An antibody Fv against ribonuclease VapC, round by round

The starting design is an antibody Fv that sits against helices and adjoining loops of the bacterial ribonuclease VapC, touching them with both its heavy chain (HC) and light chain (LC). All structures here are modeled, and the binding effects estimated from them have not been tested in the lab.

Target sequence: MIVVVDASVALKWFLRWHPEEADADAAAAILEAVGDGRLQMLQPPHFIAEVAAVLTRVKPDGALQDLDDLGQVDWTVAESSAIYAQAATLAIRLRHHLFDTLYHATSLSTPGAMLVTADDAYFDKAVPEGRIVRLADFALTTE

Starting design: VH: QVQLVQSGAEVKKPGASVKVSCKAFGYTFTRNRIHWVRQAPGQGLEWVGWISINKGYTNYAQKFQGRVTMTRDTSISTAYMELSRLRSDDTAVYYCARRGLFAPGLDIWGQGTMVTVSS VL: DIQMTQSPSSVSASVGDRVTIACRASESVYDRLNWYQQRPGKAPQLLIYAADNLESGVPSRFSGSGSGTDFTLTINSLQPEDFATYYCQQSYSQRLTFGGGTKLEIK

Predicted starting complex, target first:
Amino acid sequence: MIVVVDASVALKWFLRWHPEEADADAAAAILEAVGDGRLQMLQPPHFIAEVAAVLTRVKPDGALQDLDDLGQVDWTVAESSAIYAQAATLAIRLRHHLFDTLYHATSLSTPGAMLVTADDAYFDKAVPEGRIVRLADFALTTE
Amino acid sequence: QVQLVQSGAEVKKPGASVKVSCKAFGYTFTRNRIHWVRQAPGQGLEWVGWISINKGYTNYAQKFQGRVTMTRDTSISTAYMELSRLRSDDTAVYYCARRGLFAPGLDIWGQGTMVTVSS
Amino acid sequence: DIQMTQSPSSVSASVGDRVTIACRASESVYDRLNWYQQRPGKAPQLLIYAADNLESGVPSRFSGSGSGTDFTLTINSLQPEDFATYYCQQSYSQRLTFGGGTKLEIK
């Protein structure tokens, strides 16, 4: 199965030991499934930069180690004029930030790919477009 | 089962080198770091360094800089620690340990390798 | 490097006692503090990670607390299998350091 993971999901990998971090177990399950080959990650090229922008603000003293760990995760990068055009269309229609719609456009560009997000505001706007699921609702076979 | 299995005990003379191996089983070797930690008889734990298996980057404790080399062979899921110019105070049990990806701790440890340096 | 100071270096206690072990860092390590248990003749085992999270399979009588520079491991209702040496270790820096250890002995 192919998944696109946005920053809202990936950041949970670095914050999962904090007691208020919602759905941290679901995010960890995605990471485990990528590691053992049950999931393949597909990402837009700005993914690391967006995660880094948050980590450098909220945990600057740990951010470099966290980014090194992120670099150990394998994913395919997808970038095309068609993806940018679709992301722009979504951003205009849904009145939402382009960097967020790029993840969704990436999932729409590849048959069978699904965007997993913990951003409820984007999900609520974007669910009619398809190929998006909330992290809390994402189901994996654990075996 | 996830485990780390180390090479057998070594006896060396001062000035020699030792190379200890650590073979990984039951997990994706390239997605983790391997740390090396030693313990002299009756003493506490002392961190020697780590190697990033995927990228091959290393970081060594200051006191071992210039004497330790950590390597890996991903084709056989094995990490190595080589310590040169051995001294009697290098006598210790040497452990390899895994740091899980994004984990803050060392969750899987090898059984240890006794290295004895005596004249 | 960040220095880790454990106290006491040893403690004698009886089964059923409550024991606390302190660990102090020379500078803030935030919540990046781990505890290990080492039984005689065995490799260390991860007990607590990120200050207060129990590793899978660790009994609930163990707890960790603290942040920044001051950390505590607590064992409630000590059991015979808990007589071991305990180490704190910071993982905030890329260069890890361990505390000197606390040996817990049966009285």

Numbering runs sequentially along each chain. Binder residues are marked HC or LC, and unmarked residues belong to VapC.

From CDR-H3, HC Phe102 rests among Trp13, Phe14, Leu31, Asp69, Leu70 and Val73, a mostly hydrophobic group. HC Arg31, HC Arg33 and HC Arg99 form salt bridges with Asp74, Asp68 and Asp69, respectively. HC Pro104, LC Tyr49 and LC Ala50 gather around Trp17, while LC Tyr30 and LC Tyr92 meet Asp61. Each round is compared with the parent sequence, meaning the best design so far.

1. What happens on changing LC tyrosine 92 to glycine? Predicted binding is about the same, and the parent sequence stays. This CDR-L3 tyrosine lies against Asp61 and hydrogen-bonds to it, whereas glycine makes no consistent contact. Elsewhere, HC Ala103 picks up Trp17 and HC Leu101 loses Asp69. The tyrosine's contacts appear dispensable here.

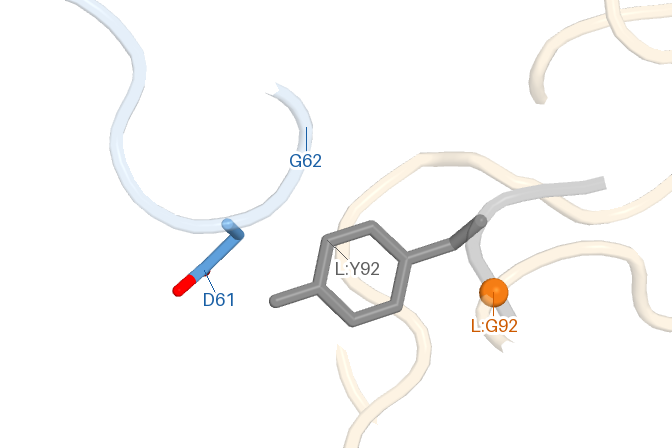
LC tyrosine 92 to glycine is shown near Asp61 and Gly62, with the old side chain gray, the new residue orange and the target blue. In every panel, a dashed line is a polar contact in that particular model; a bond that most other predictions lack is treated as absent in the text.

2. How does HC leucine 101 to tyrosine fare alongside LC tyrosine 92 to histidine? The variant is less likely to bind, by the model. The leucine lies against Asp69 and Gln72 in the parent sequence, but the variant cannot be placed reliably. Since LC position 92 tolerates glycine, the bulkier ring in CDR-H3 is a plausible suspect, although neither replacement is tested alone.

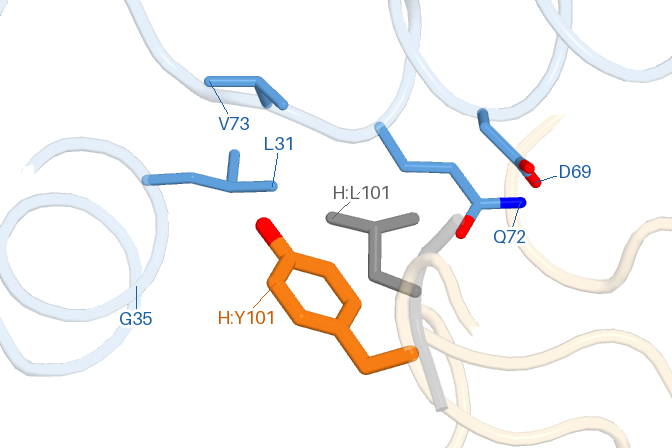
HC leucine 101 to tyrosine is shown with Leu31, Asp69 and Gln72.

3. What about HC arginine 99 to asparagine? Predicted binding is reduced. The arginine reaches from CDR-H3 to pair with Asp69 on a target helix. Asparagine is shorter and neutral, so losing that salt bridge is the likely cause, though the variant's own contacts are uncertain.

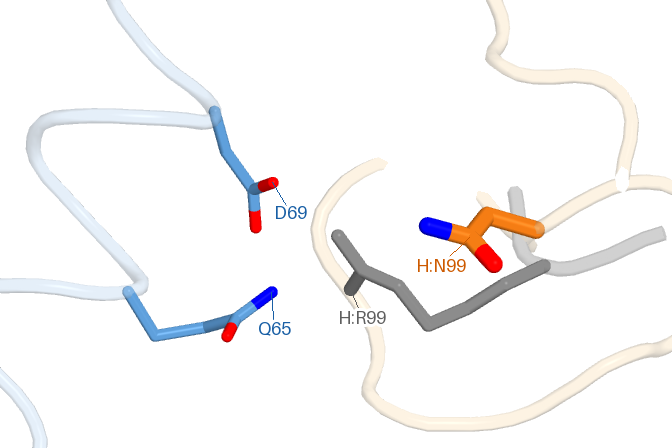
HC arginine 99 to asparagine appears beside Gln65 and Asp69.

4. What follows from HC phenylalanine 102 to tyrosine with LC serine 91 to proline? The model rates this pair less likely to bind and finds no dependable placement for it. Tyrosine may push a hydroxyl into the nonpolar patch around Trp13, Phe14 and Leu31. The serine only grazes Gln65, but proline could distort CDR-L3, so either replacement might be responsible.

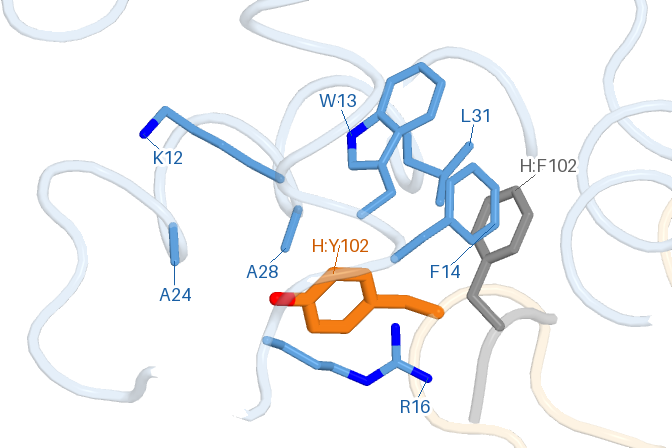
HC phenylalanine 102 to tyrosine is drawn among Trp13, Phe14, Arg16 and Leu31.

5. How do HC lysine 55 to asparagine and HC phenylalanine 102 to asparagine work together? They reduce predicted binding, and the new contacts are unresolved. The CDR-H2 lysine merely brushes Gly71 and Gln72, while the phenylalanine covers a broad hydrophobic surface. A small polar amide probably covers that surface poorly, though the pair does not isolate this effect.

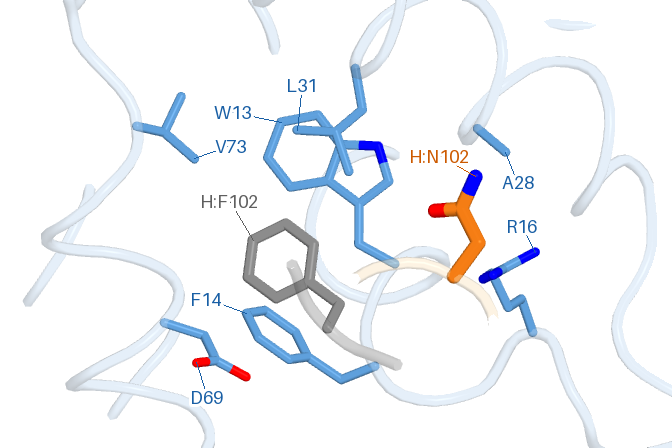
HC phenylalanine 102 to asparagine is laid onto the earlier design's pose, near Trp13, Phe14 and Leu31.

6. What does LC arginine 32 to tryptophan do? It leaves predicted binding essentially unchanged and is not carried forward. The CDR-L1 arginine sits close to Lys59, another positive charge. Tryptophan removes that pairing and settles against Gly62 and Gln65. The chemistry looks more comfortable, and the contacts do not explain why no gain follows.

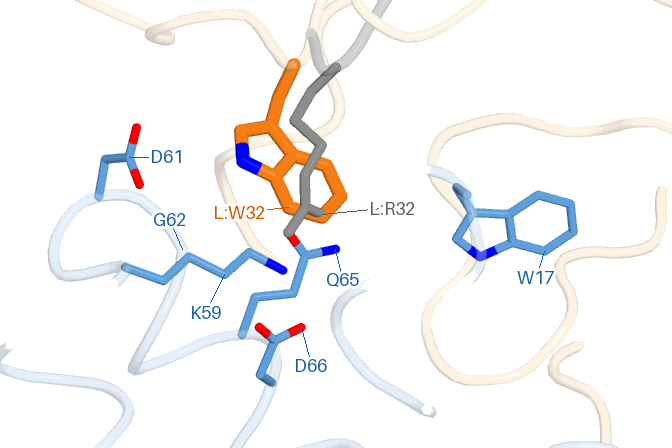
LC arginine 32 to tryptophan is shown with Lys59, Asp61, Gly62 and Gln65.

7. And HC arginine 99 to tyrosine? By the model, the design is less likely to bind. Its position on the target is uncertain, but tyrosine cannot supply a positive partner for Asp69. With both a small and a large neutral residue falling short, charge seems to matter here.

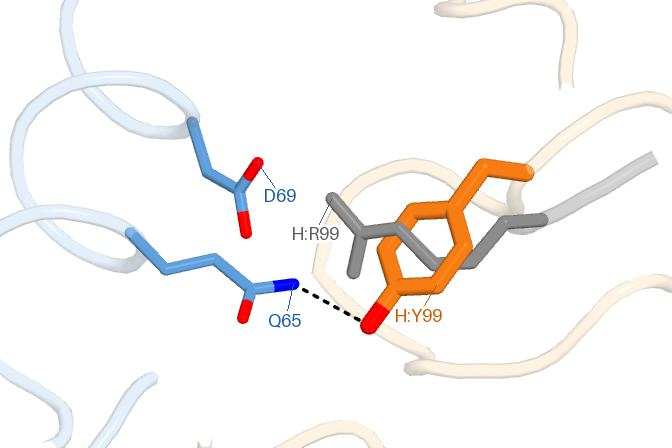
HC arginine 99 to tyrosine appears with Gln65 and Asp69.

8. What comes of HC phenylalanine 102 to glutamine plus LC tyrosine 92 to phenylalanine? Predicted binding drops, with no trustworthy pose to inspect. The light chain gives up a hydroxyl near Asp61, and CDR-H3 trades its ring for a polar amide. Round 1 suggests the hydroxyl is expendable, which points tentatively to the lost hydrophobic packing.

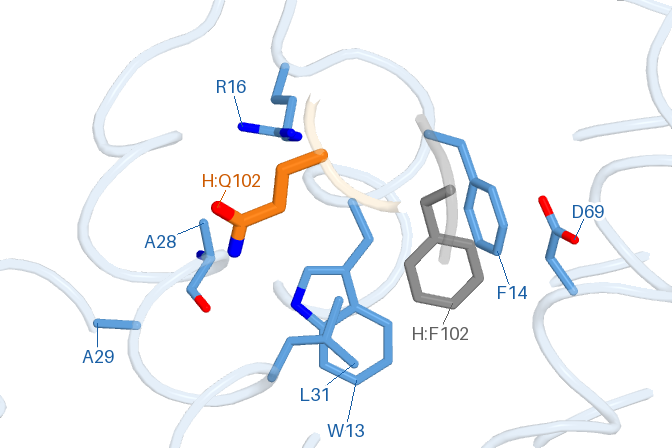
HC phenylalanine 102 to glutamine is overlaid on the earlier design's pose, beside Trp13, Phe14 and Leu31.

9. What if HC arginine 99 to tyrosine comes with LC serine 91 to histidine? This variant is less likely to bind, by the model, and its contacts cannot be read reliably. The heavy chain replacement removes the Asp69 salt bridge and is already unfavorable alone. Whatever histidine does near Gln65, it does not make up the difference.

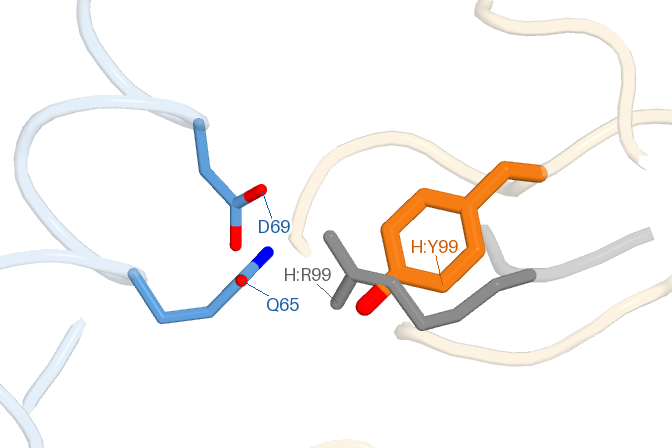
HC arginine 99 to tyrosine is drawn in this variant near Gln65 and Asp69.

10. Where do HC arginine 31 to tyrosine and HC tyrosine 57 to asparagine lead? Predicted binding is greatly improved, and this becomes the parent sequence. In CDR-H1, the arginine touches Gly35 and pairs with Asp74. The tyrosine replacing it spreads across Val34, Gly35, Gln72 and Val73 and hydrogen-bonds to the Asp74 backbone. HC position 57 stays peripheral, skimming Gln72 instead of Asp68. Nearby, HC Thr28 now rests on Gly35, HC Thr30 bonds to that residue's backbone, and HC Asn54 bonds to Asp74. The broader fit plausibly outweighs the lost salt bridge, although the two replacements cannot be credited separately.

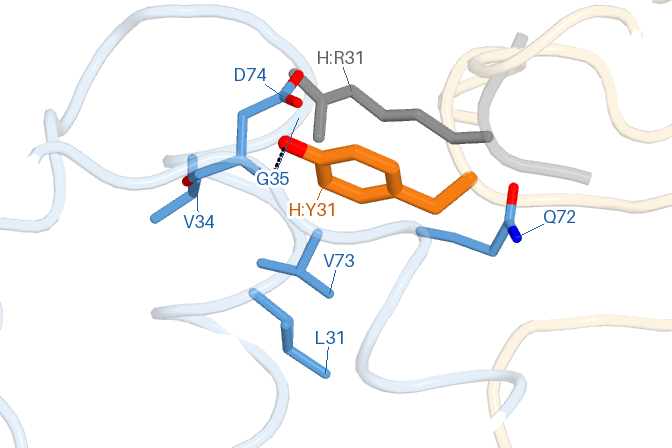
HC arginine 31 to tyrosine is shown among Val34, Gly35, Gln72, Val73 and Asp74.

11. What is the effect of HC proline 104 to histidine with LC arginine 32 to lysine? Predicted binding is reduced. Proline lies against Trp17, whereas histidine only just reaches Arg16. The arginine, which hydrogen-bonds to Gln65 in the current parent sequence, gives way to a lysine near the like-charged Lys59. HC Phe102 also loses touch with Asp66. Lost ring packing and charge repulsion could both contribute.

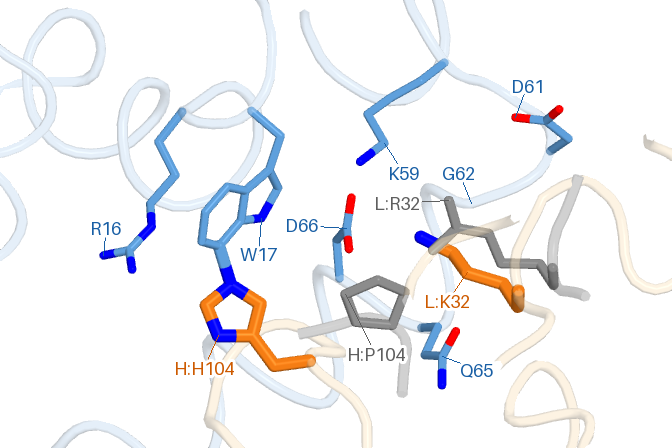
LC arginine 32 to lysine and HC proline 104 to histidine appear with Arg16, Trp17, Lys59 and Gln65.

12. How about HC phenylalanine 102 to proline and HC alanine 103 to tyrosine? The model finds the result far less likely to bind and cannot settle its pose. In the parent sequence, the phenylalanine adds backbone hydrogen bonds with Trp17 and Asp69 to its hydrophobic packing, and the alanine touches Trp17. Proline lacks both the aromatic ring and a backbone NH, while tyrosine may crowd Trp17.

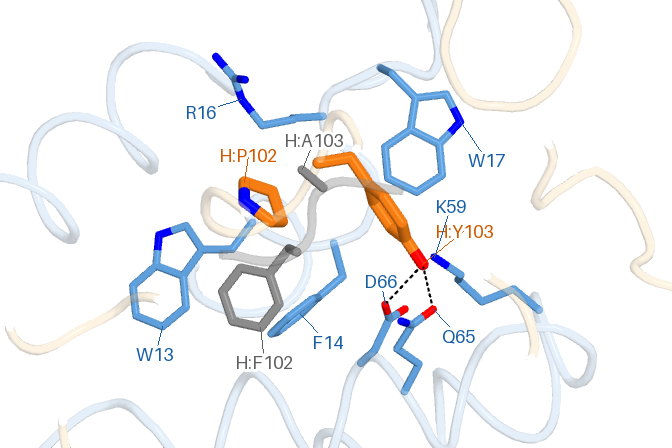
HC phenylalanine 102 to proline and HC alanine 103 to tyrosine are drawn near Trp13, Phe14 and Trp17.

13. What changes with HC leucine 101 to asparagine? Predicted binding holds roughly steady, so the parent sequence stays. Asparagine keeps the backbone hydrogen bond to Arg16 and the contact with Leu31, but leaves Asp69. HC Arg33 gains a salt bridge to Asp69, while HC Phe102 gains Val73 and loses Asp66, Leu70 and its backbone bond to Asp69. These shifts may simply balance.

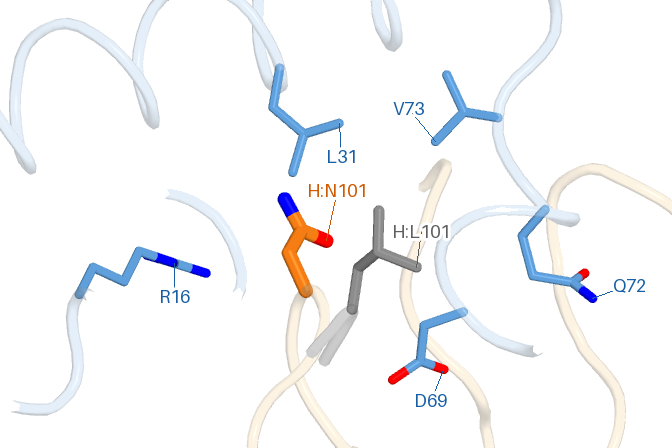
HC leucine 101 to asparagine is shown with Arg16, Leu31 and Asp69.

14. How does the design respond to HC arginine 99 to lysine and HC proline 104 to serine? Predicted binding is sharply reduced. Lysine preserves the Asp69 salt bridge, but serine leaves Trp17 and scarcely meets Arg16. HC Thr30 and HC Tyr31 lose their bonds to the target backbone, and HC Lys55 comes off Gln72. New hydrogen bonds from HC Thr28 and LC Tyr30 apparently do not compensate. As in round 11, lost Trp17 packing is a candidate cause, though lysine may also be an imperfect substitute.

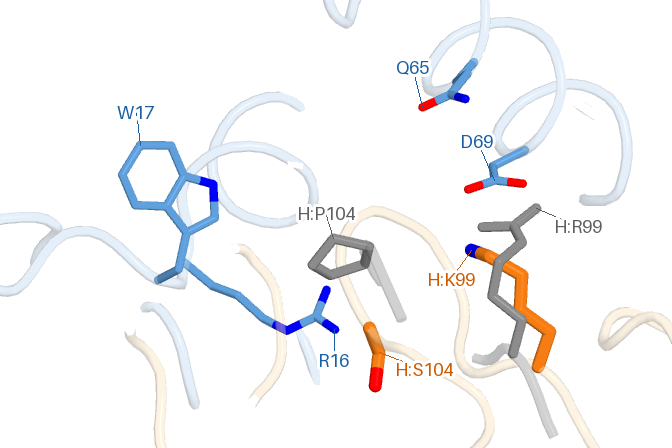
HC arginine 99 to lysine and HC proline 104 to serine appear with Arg16, Trp17, Gln65 and Asp69.

15. What results from HC threonine 28 to tyrosine with HC phenylalanine 102 to histidine? The variant is much less likely to bind, by the model, and its placement is unclear. Histidine retains a ring but is smaller and more polar, probably a poor match for Trp13, Phe14 and Leu31. Tyrosine may also be too bulky where the threonine meets Gly35.

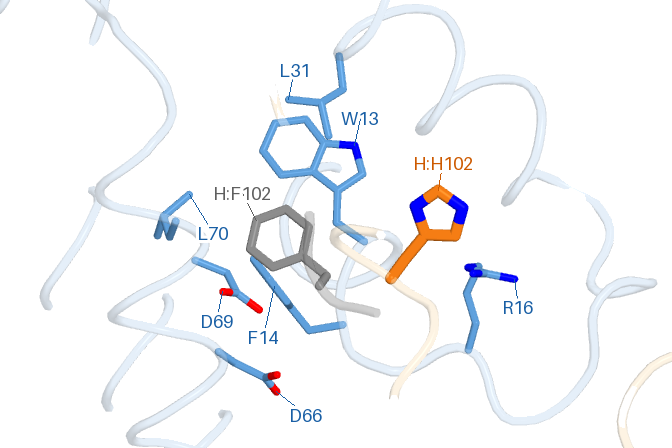
HC phenylalanine 102 to histidine is drawn among Trp13, Phe14, Leu31 and Leu70.

16. What does HC serine 52 to threonine do? Predicted binding is improved, and the replacement joins the parent sequence. This CDR-H2 residue keeps its hydrogen bond to Gln72 and now also presses against it, presumably helped by the added methyl group. HC Asn57 gains a hydrogen bond to Gln72, HC Arg33 a salt bridge to Asp69, and HC Arg99 a contact with Gln65.

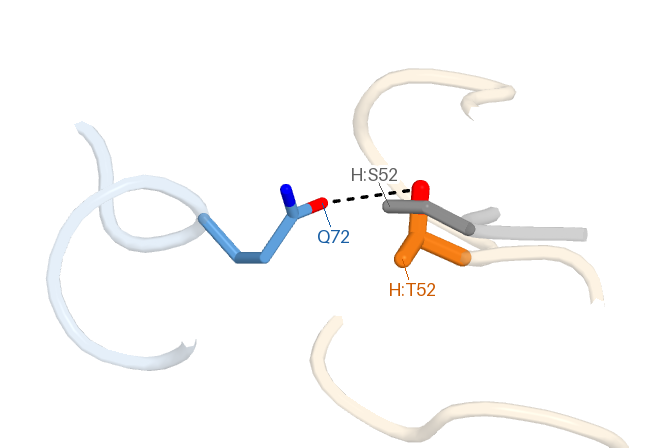
HC serine 52 to threonine is shown beside Gln72.

17. How do HC glycine 100 to leucine and LC arginine 32 to tyrosine fare? The design is far more likely to bind, by the model, and both are kept. The arginine now lies against Asp61 and Gly62, and tyrosine keeps those contacts while adding a hydrogen bond to the Gly62 backbone. The glycine only skims Asp69, and leucine only skims Arg16 and Trp17, so any benefit there may come from shaping CDR-H3. HC Thr28 gains Glu32 and Asp36, HC Leu101 trades Leu31 for Gln72, and HC Arg99 and HC Ala103 lose their contacts with Gln65. Neither replacement's share is isolated.

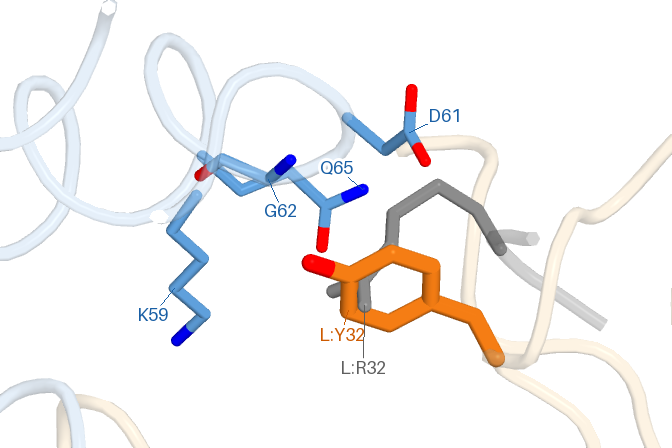
LC arginine 32 to tyrosine appears with Lys59, Asp61, Gly62 and Gln65.

The best design in the series comes from round 17 and carries HC Tyr31, HC Thr52, HC Asn57, HC Leu100 and LC Tyr32. Its interface is modeled with confidence, and its predicted binding is greatly improved over the start.

Final design: VH: QVQLVQSGAEVKKPGASVKVSCKAFGYTFTYNRIHWVRQAPGQGLEWVGWITINKGNTNYAQKFQGRVTMTRDTSISTAYMELSRLRSDDTAVYYCARRLLFAPGLDIWGQGTMVTVSS VL: DIQMTQSPSSVSASVGDRVTIACRASESVYDYLNWYQQRPGKAPQLLIYAADNLESGVPSRFSGSGSGTDFTLTINSLQPEDFATYYCQQSYSQRLTFGGGTKLEIK

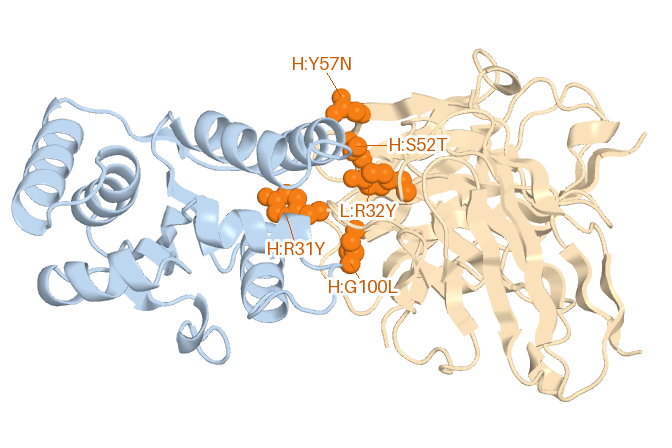
The final complex has the target in pale blue and the binder in pale orange, with side chains that differ from the start as orange spheres.

So what does VapC want from a binder? The predictions favor a nonpolar aromatic ring, HC Phe102, against Trp13, Phe14, Leu31 and Leu70, with HC Arg33 and HC Arg99 supplying positive charge for the acidic pair Asp68 and Asp69. Trp17 is cradled by compact residues, HC Ala103 and HC Pro104, together with LC Tyr49.

Around that core, the favored side chains both pack and hydrogen-bond: threonine at HC position 52 and, on the evidence of paired replacements, tyrosines at HC position 31 and LC position 32. There is some latitude at LC position 92, which accepts glycine, and HC position 101, which accepts asparagine.

The clearest thing to avoid is a neutral residue at HC position 99. Every variant that replaces HC Phe102 or HC Pro104 also has reduced predicted binding, so although each carries a second replacement, the predictions favor leaving both in place.